Researcher: The target is an anti-sigma factor antagonist from Saccharothrix. The site spans helices, strands and loops, and the binder is a nanobody.

Target sequence: MTALEPDLRTRVDVADGGRAVLLHVRGEVDQGAVERLDWAFTEAVGTATRVGARLLLVELGEVEYFASVGMTALLHAQERADRCGVELVVVAPARHLVTTLLAMTGLDTVIRVVHSADDALAEVDPGTPER

Starting binder: QVQLVESGGGSVQAGGSLRLSCAASGSILEFRNLGWFRQAPGKEREGVAALRRILGRTYYANSVKGRFTVSLDNAKNTVYLQMNSLKPEDTALYYCAAGENWSKDLLLPSSWSYWGQGTQVTVSA

Folding the sequences together gives this model.
């Protein structure tokens, strides 16, 4: 990929009536793309804060390459999200390269990984009167 | 570095209520999970109630479901366990716990990193 246009594409969507934000990531997460990814995380957390969402879904199922700098960026984003009252959850298919990498490094004990967005969305409490 | 201090334990007759409190010396905002465990003499420590801090989902052991309520007051940096309809079987040392990492099963003691020293609850028939 050229240095002027990295092969990383990101999009932020608001979902579930504003109770969740989805960050879609596609392409390659390498050293050249990590600043763009950091900005995307910052934008996504900011969006969640503005709309009052408690859940940030990071959809990585269309990522084709994921270097160690990407794992560091995820951890940093999670720390930022936590301080803002936002739960960061990675969405990737069970056999996806990201799912495998997080499991191999043990980071899936630190970062929650689900295999469909619906699994995480089901945990968002819509304001149950007693709890 | 973080200290958890339980209070509110005591003796009560069956059918009564108690409210346990757990104060943290540091900010509870750094933890993903907060919860309560108990240990009766001669038994293993067991999970009683837990919550995921950010999303607010709560979890209860079957033996206490419907009678106990775990809650969090962020402003007071305090976790509560409201215990209603107490039974002699609830007699135990109750521990507050906190966890920094995601855990699939919040009622397993191995999922938790920080523990209080416990407060005794005794329920007489």
């Amino acid at each position: 990929m050229t240095a002027l246009e990295p092969d990383l594409r990101t999009r932020v969507d608001v979902a579930d009536g504003g109770r969740a934000v989805l960050l879609h990531v596609r392409g390659e997460v390498d050293q050249g793309a990590v600043e763009r990814l950091d900005w995307a995380f910052t934008e996504a957390v900011g969006t969640a804060t503005r709309v009052g969402a408690r859940l940030l879904l990071v959809e990585l199922g269309e990522v084709e390459y994921f270097a160690s700098v990407g794992m560091t960026a995820l951890l940093h984003a999670q720390e930022r999200a936590d301080r803002c009252g936002v739960e960061l959850v990675v969405v990737a298919p069970a056999r996806h390269l990201v799912t495998t990498l997080l499991a191999m490094t043990g980071l899936d004990t630190v970062i929650r990984v689900v295999h469909s967005a619906d699994d995480a969305l089901a945990e968002v409490d819509p304001g149950t009167p007693e709890r | 570095q973080v200290q958890l201090v339980e209070s509110g334990g005591g003796s009560v007759q069956a059918g009564g209520s108690l409210r346990l409190s757990c104060a943290a010396s540091g900010s509870i905002l750094e933890f993903r999970n907060l919860g309560w465990f108990r240990q009766a003499p001669g038994k293993e420590r067991e999970g009683v109630a837990a919550l995921r801090r950010i999303l607010g989902r709560t979890y209860y052991a079957n033996s206490v479901k419907g009678r106990f309520t775990v809650s969090l007051d962020n402003a007071k940096n305090t976790v509560y366990l409201q215990m209603n309809s107490l039974k002699p079987e609830d007699t135990a040392l109750y521990y507050c716990a906190a966890g920094e990492n995601w855990s699939k099963d919040l009622l397993l003691p191995s999922s938790w990193s920080y523990w209080g020293q416990g407060t005794q609850v005794t329920v007489s028939a």

Modeller: All structures and binding outcomes here are computed from models, not measured. Numbering runs sequentially along each chain, and residues are the binder's unless marked as the target's. Each design is compared with the working design, the best so far.

Researcher: The start has no reliable pose, so CDR2's Leu55 has no assignable contacts. Does binding get worse or better with p.Leu55Gly?

Modeller: Worse, the prediction says. The pose stays uncertain, leaving no contacts to explain why.

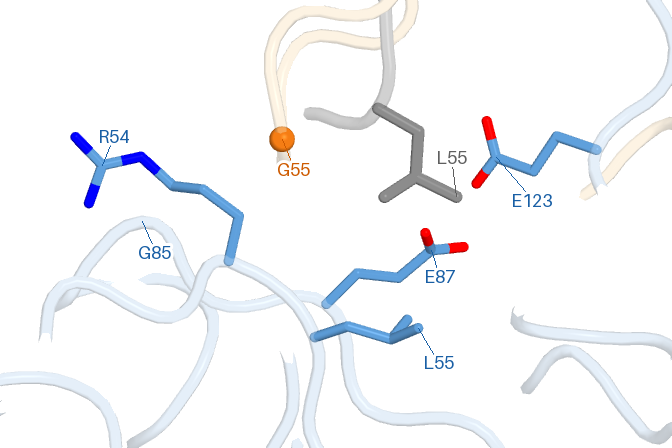
Mutation p.Leu55Gly, old side chain gray and new orange, with target Arg54, Leu55 and Glu87 in blue. These views use one predicted model apiece and draw its polar contacts as dashes; a bond that most other predictions lack is treated as absent in the text.

Researcher: Still without known contacts, can p.Glu30Asp in CDR1, p.Arg57Ser in CDR2 and p.Trp102Tyr in CDR3 together out-bind the start?

Modeller: Yes, they are predicted to, and this becomes the working design. Ser57 hydrogen-bonds to target Glu123, while Tyr102 pairs backbones with target Thr109 and rests against target Arg112. Asp30 has no stable partner. Smaller residues at 57 and 102 may fit more easily, but no mutation can be credited alone.

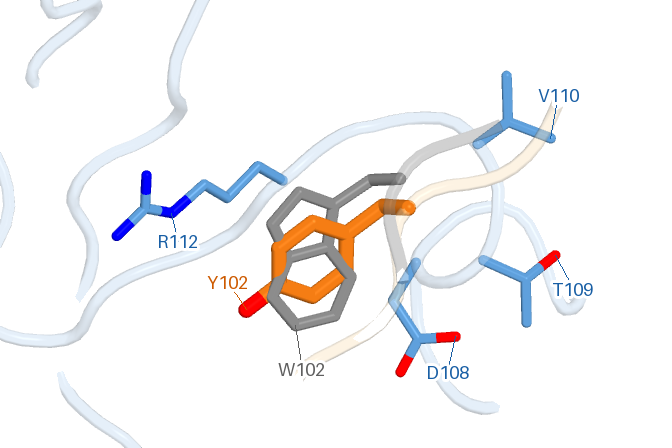
Mutation p.Trp102Tyr with target Thr109, Val110 and Arg112.

Researcher: Arg52 in CDR2 sits near target Arg112, another positive charge. Is the p.Arg52Asn design stronger or weaker?

Modeller: Far weaker in the prediction, with no dependable pose. Removing a repulsion should help, so that contact doesn't explain the result.

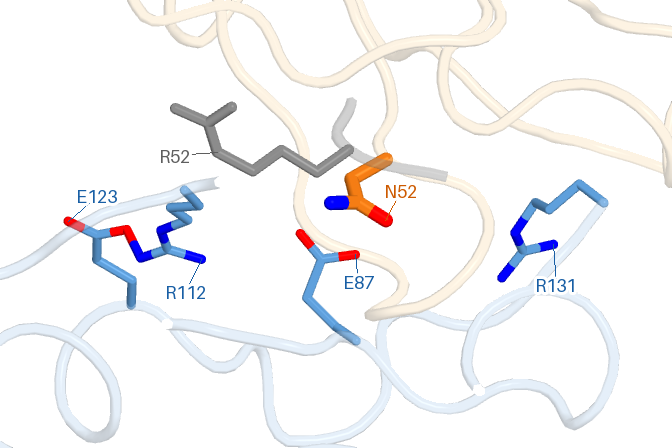
Mutation p.Arg52Asn with target Glu87, Arg112 and Glu123.

Researcher: In CDR2, Ile54 lies against target Asp82, Gly85, Val86 and Glu87; Leu55 against target Arg54, Leu55, Glu87 and Glu123; and Tyr59 against target Arg131. Which describes p.Ile54Glu, p.Leu55Lys and p.Tyr59Ala combined: a stronger binder or a weaker one?

Modeller: A much weaker one, as modelled, with uncertain placement. Charging two hydrophobic positions and removing a ring probably undermines the packing.

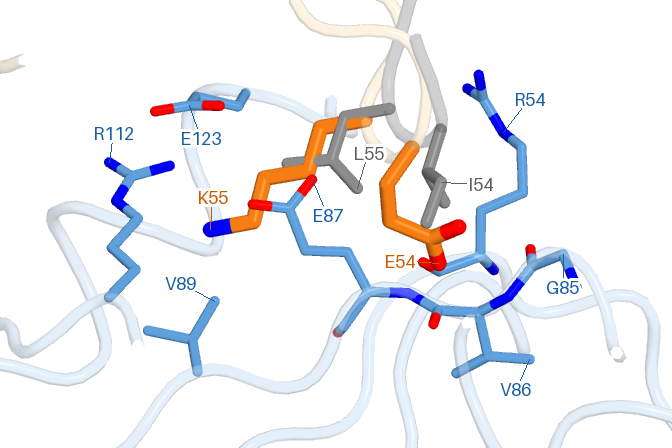
Mutations p.Leu55Lys and p.Ile54Glu, laid onto the earlier pose, with target Arg54, Val86 and Glu87.

Researcher: CDR1's Arg32 hydrogen-bonds to target Gln78 and salt-bridges target Asp82. Could p.Arg32Ser, with p.Arg52Gln and p.Ile54Asn, tighten the hold?

Modeller: No, the predicted hold is far looser, without a settled pose. Serine cannot form that salt bridge and asparagine is poor at hydrophobic packing, though any of the three may contribute.

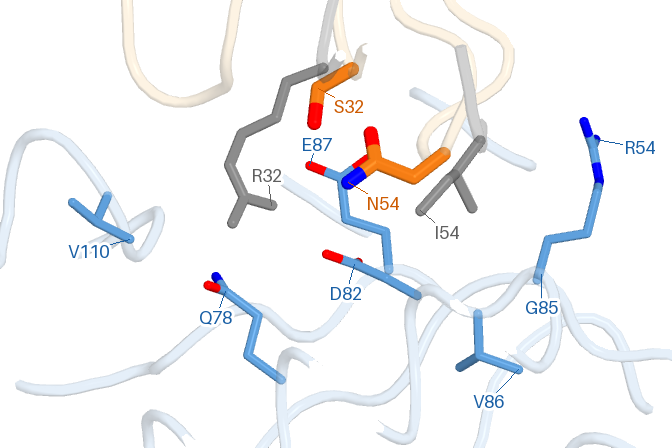
Mutations p.Ile54Asn and p.Arg32Ser, laid onto the earlier pose, with target Gln78, Asp82 and Val86.

Researcher: CDR3's Asn101 only grazes target Thr109 and Val110, beside Tyr102's backbone bond. Does binding get worse or better with p.Asn101Arg and p.Tyr102Trp?

Modeller: Most likely neither, by prediction, so the working design stays. Arg101 hydrogen-bonds to target Thr109, and Trp102 leans on target Val110 and Arg112. But the pose shifts, separating Leu55 from target Leu55 and breaking Ser57's hydrogen bond and the backbone pairing. Gains and losses may cancel.

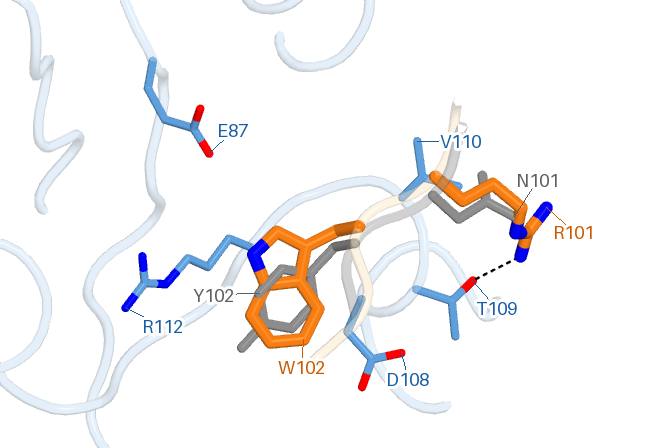
Mutations p.Tyr102Trp and p.Asn101Arg with target Thr109, Val110 and Arg112.

Researcher: CDR2's Arg53 has no lasting contact, while Leu55 supplements its packing with a backbone hydrogen bond to target Arg54. Can a design with p.Arg53Glu, p.Leu55Ile and p.Tyr102Leu out-bind the working design?

Modeller: No, it is predicted to fall far short, with no clear pose. Reversed charge, altered branching or the missing ring could each be responsible.

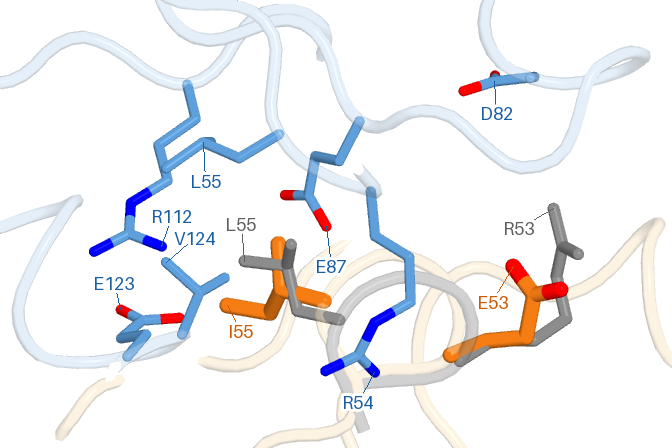
Mutations p.Leu55Ile and p.Arg53Glu, laid onto the earlier pose, with target Arg54, Leu55 and Glu87.

Researcher: CDR2's Gly56 brushes target Arg54, and Tyr102 rests on target Arg112. Is binding stronger or weaker with p.Gly56Tyr and p.Tyr102Phe?

Modeller: Weaker, as computed, and the placement is unreliable. Bulk at 56 may strain the loop, or the hydroxyl at 102 may matter.

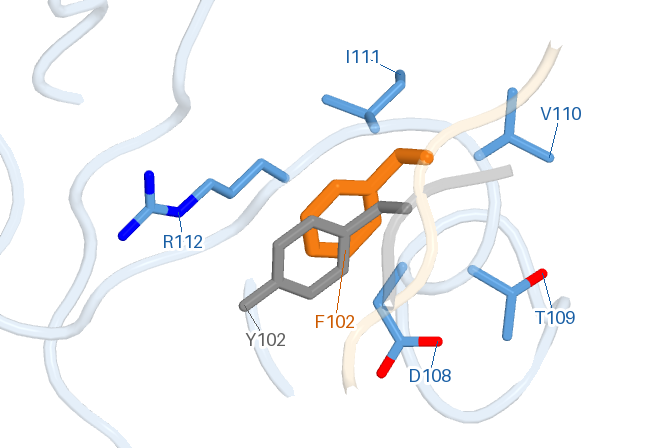
Mutation p.Tyr102Phe with target Thr109, Ile111 and Arg112.

Researcher: Arg52 neighbours target Arg112, and CDR3's Asp105 has no regular partner. Does p.Arg52Asn plus p.Asp105Asn make a stronger binder or a weaker one?

Modeller: A far weaker one is predicted, again without a trustworthy pose. Losing Arg52 probably suffices, since it did so alone.

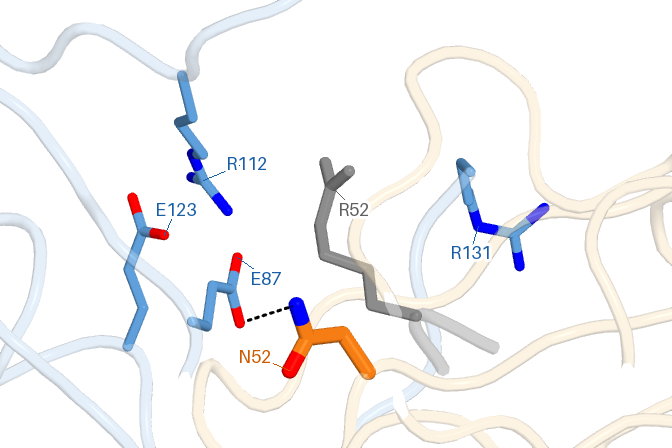
Mutation p.Arg52Asn with target Arg112, Glu123 and Arg131.

Researcher: Ile54 packs around target Val86, Ser57 bonds to target Glu123, and CDR3's Lys104 touches nothing consistently. Could p.Ile54Phe, p.Ser57Ile and p.Lys104Asn tighten the hold?

Modeller: No, the modelled hold is much looser and the pose unresolved. Phenylalanine may be too bulky, and isoleucine lacks serine's hydrogen-bonding hydroxyl.

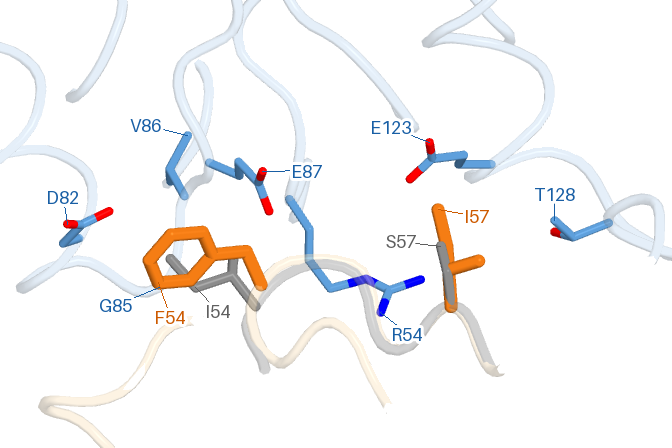
Mutations p.Ile54Phe and p.Ser57Ile, laid onto the earlier pose, with target Val86, Glu87 and Glu123.

Researcher: Arg32, Leu55 and Tyr59 engage target Asp82, Arg54 and Arg131, respectively. Does binding get worse or better with p.Arg32Gly, p.Leu55Arg and p.Tyr59Gln?

Modeller: Far worse, by prediction, with no convincing placement. Removing a salt bridge and two packing side chains together is the likely cost.

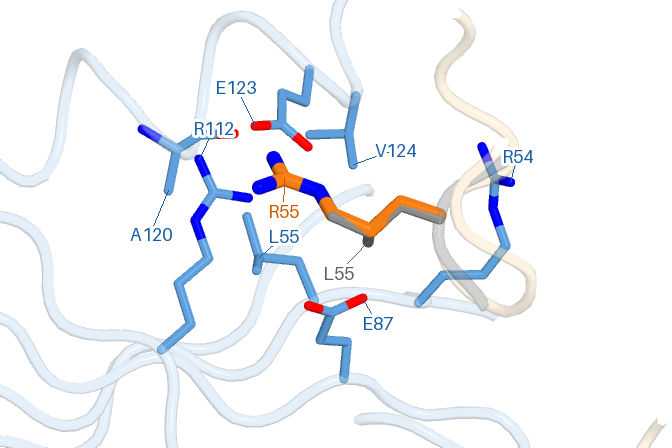
Mutation p.Leu55Arg, laid onto the earlier pose, with target Arg54, Leu55 and Glu123.

Researcher: Ser57 and Tyr102 hydrogen-bond to target Glu123 and Thr109, respectively. Can p.Ser57Pro with p.Tyr102Met out-bind the working design?

Modeller: No, it is expected to fall short, and its pose is doubtful. Proline lacks the hydroxyl and restricts the backbone, while flexible methionine may replace a ring poorly.

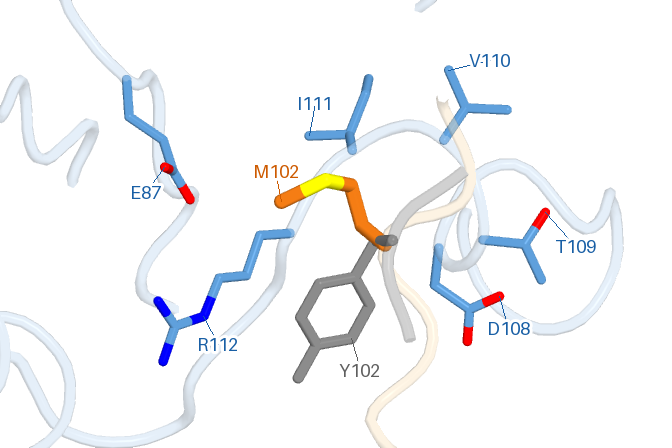
Mutation p.Tyr102Met with target Glu87, Thr109 and Arg112.

Researcher: Arg53 lacks a steady partner, Tyr59 meets target Arg131, and Asn101 skims target Thr109. Is binding stronger or weaker with p.Arg53Asn, p.Tyr59Glu and p.Asn101Asp?

Modeller: Much weaker, as modelled, with no firm pose. All three make the binder more negative, which may suit this site's acidic residues badly.

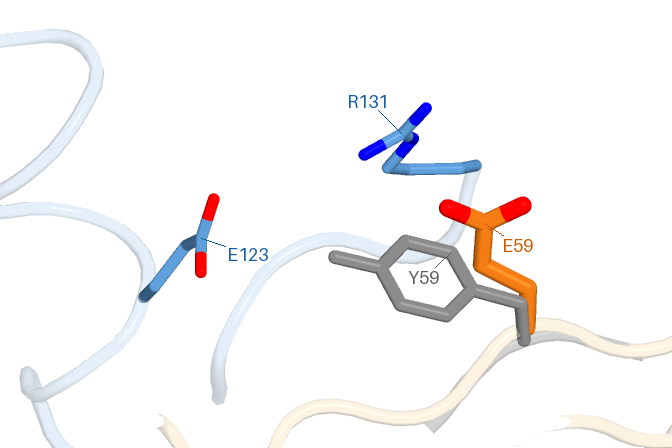
Mutation p.Tyr59Glu, laid onto the earlier pose, with target Glu123 and Arg131.

Researcher: Tyr102 contacts target Thr109 and Arg112. Which describes p.Tyr102His: a stronger binder or a weaker one?

Modeller: A stronger binder, by prediction, and the new working design. His102 keeps both contacts, and Asn101 now settles against target Thr109. The smaller ring may let the loop sit closer.

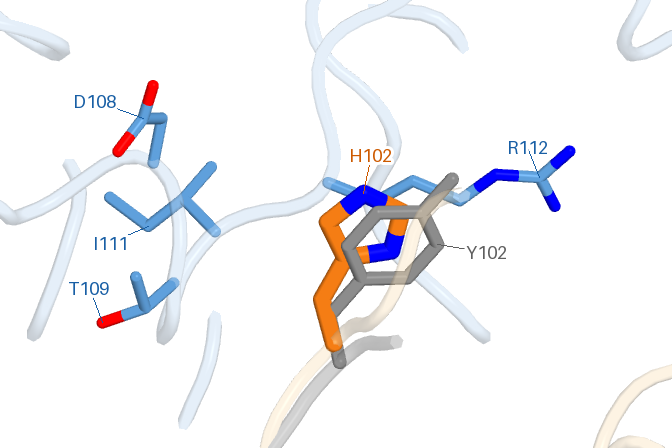
Mutation p.Tyr102His with target Thr109, Ile111 and Arg112.

Researcher: Beside those two residues, Ser103 has no stable contact. Could p.Asn101Arg, p.His102Tyr and p.Ser103Pro tighten the hold?

Modeller: Yes, a tighter hold is predicted, and all three carry forward. Arg101 packs against and hydrogen-bonds to target Thr109. Tyr102 keeps the backbone pairing and touches target Glu87, Val110, Ile111 and Arg112, although Arg32 loses packing with target Gln78, and Ile54 with target Gly85. Pro103 has no steady partner but may stiffen the loop. Tyrosine trailed histidine before, so its new neighbours probably matter.

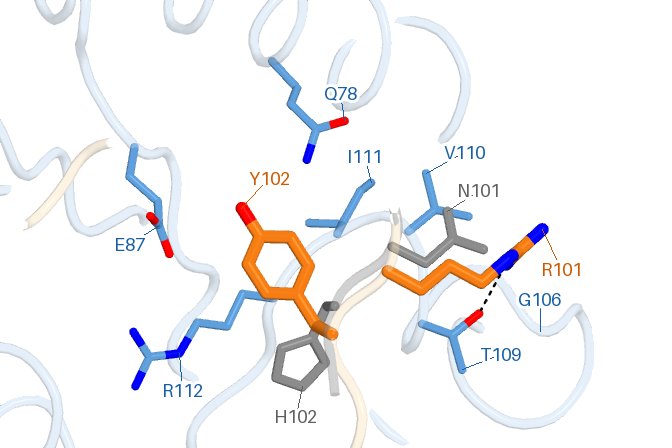
Mutations p.His102Tyr and p.Asn101Arg with target Glu87, Thr109 and Arg112.

Researcher: Ser57 now both hydrogen-bonds to and nestles against target Glu123. Does binding get worse or better with p.Ser57Lys?

Modeller: Far worse in the prediction, despite the opposite charges. Lys57 touches target Glu123 without the hydrogen bond, and Arg52 loses a salt bridge to that glutamate. Tyr59 and framework Tyr60 lose their packing on target Arg131 and Glu130, respectively. The long lysine probably displaces its neighbours.

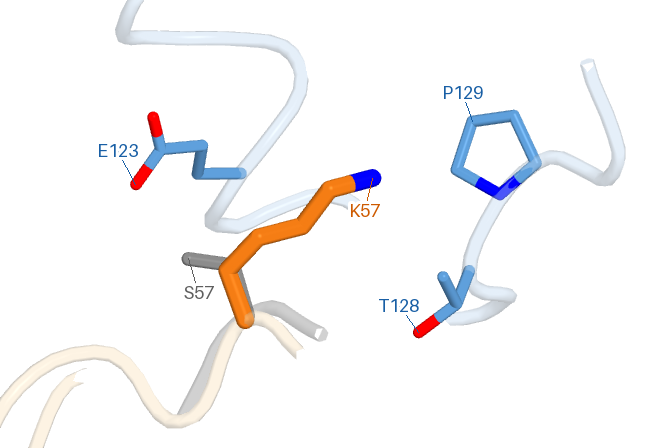
Mutation p.Ser57Lys with target Glu123, Thr128 and Pro129.

Researcher: Neither CDR1's Leu29 nor CDR3's Gly99 consistently touches the target. Can p.Leu29Ser with p.Gly99Ser out-bind the working design?

Modeller: Yes, as computed, and both are kept. Neither serine makes a lasting target contact, so direct interactions don't explain the gain. An effect on loop shape is possible.

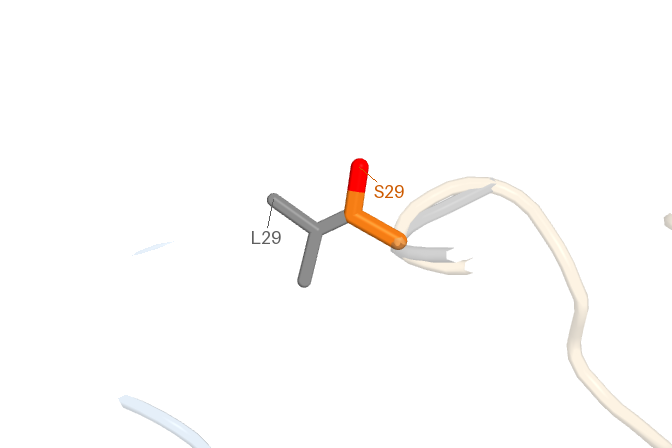
Mutation p.Leu29Ser, with no target residue close enough to draw.

Researcher: Which design is best overall?

Modeller: That last one, carrying p.Leu29Ser, p.Glu30Asp, p.Arg57Ser, p.Gly99Ser, p.Asn101Arg, p.Trp102Tyr and p.Ser103Pro. It is predicted to bind far better than the start, with moderate confidence in its interface.

Final binder: QVQLVESGGGSVQAGGSLRLSCAASGSISDFRNLGWFRQAPGKEREGVAALRRILGSTYYANSVKGRFTVSLDNAKNTVYLQMNSLKPEDTALYYCAASERYPKDLLLPSSWSYWGQGTQVTVSA

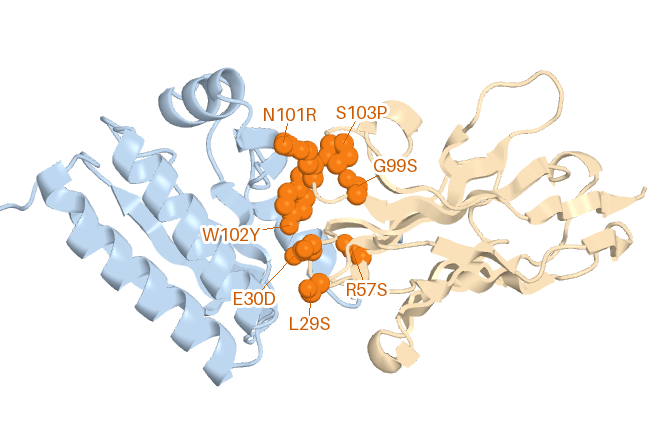
The final complex, target pale blue and binder pale orange, with side chains that differ from the start as orange spheres.

Researcher: What does this target want from a binder?

Modeller: The predictions favor aliphatic Ile54 and Leu55 against the patch around target Arg54, Val86 and Glu87, with positive Arg32 reaching target Gln78 and Asp82, though that evidence comes mostly from combined mutations. Around target Glu123, they favor Arg52 for a salt bridge, and small Ser57 and aromatic Tyr59 for hydrogen bonds, while Tyr60 pairs backbones with target Arg131.

In CDR3, they favor a polar ring at 102 that lies on target Arg112 and pairs backbones with target Thr109. The best version is tyrosine flanked by Arg101 and Pro103, and in the final model it also hydrogen-bonds to target Glu87. They argue against replacing Arg52 merely because a like charge is nearby, putting lysine at 57, or adding charge at 54 and 55.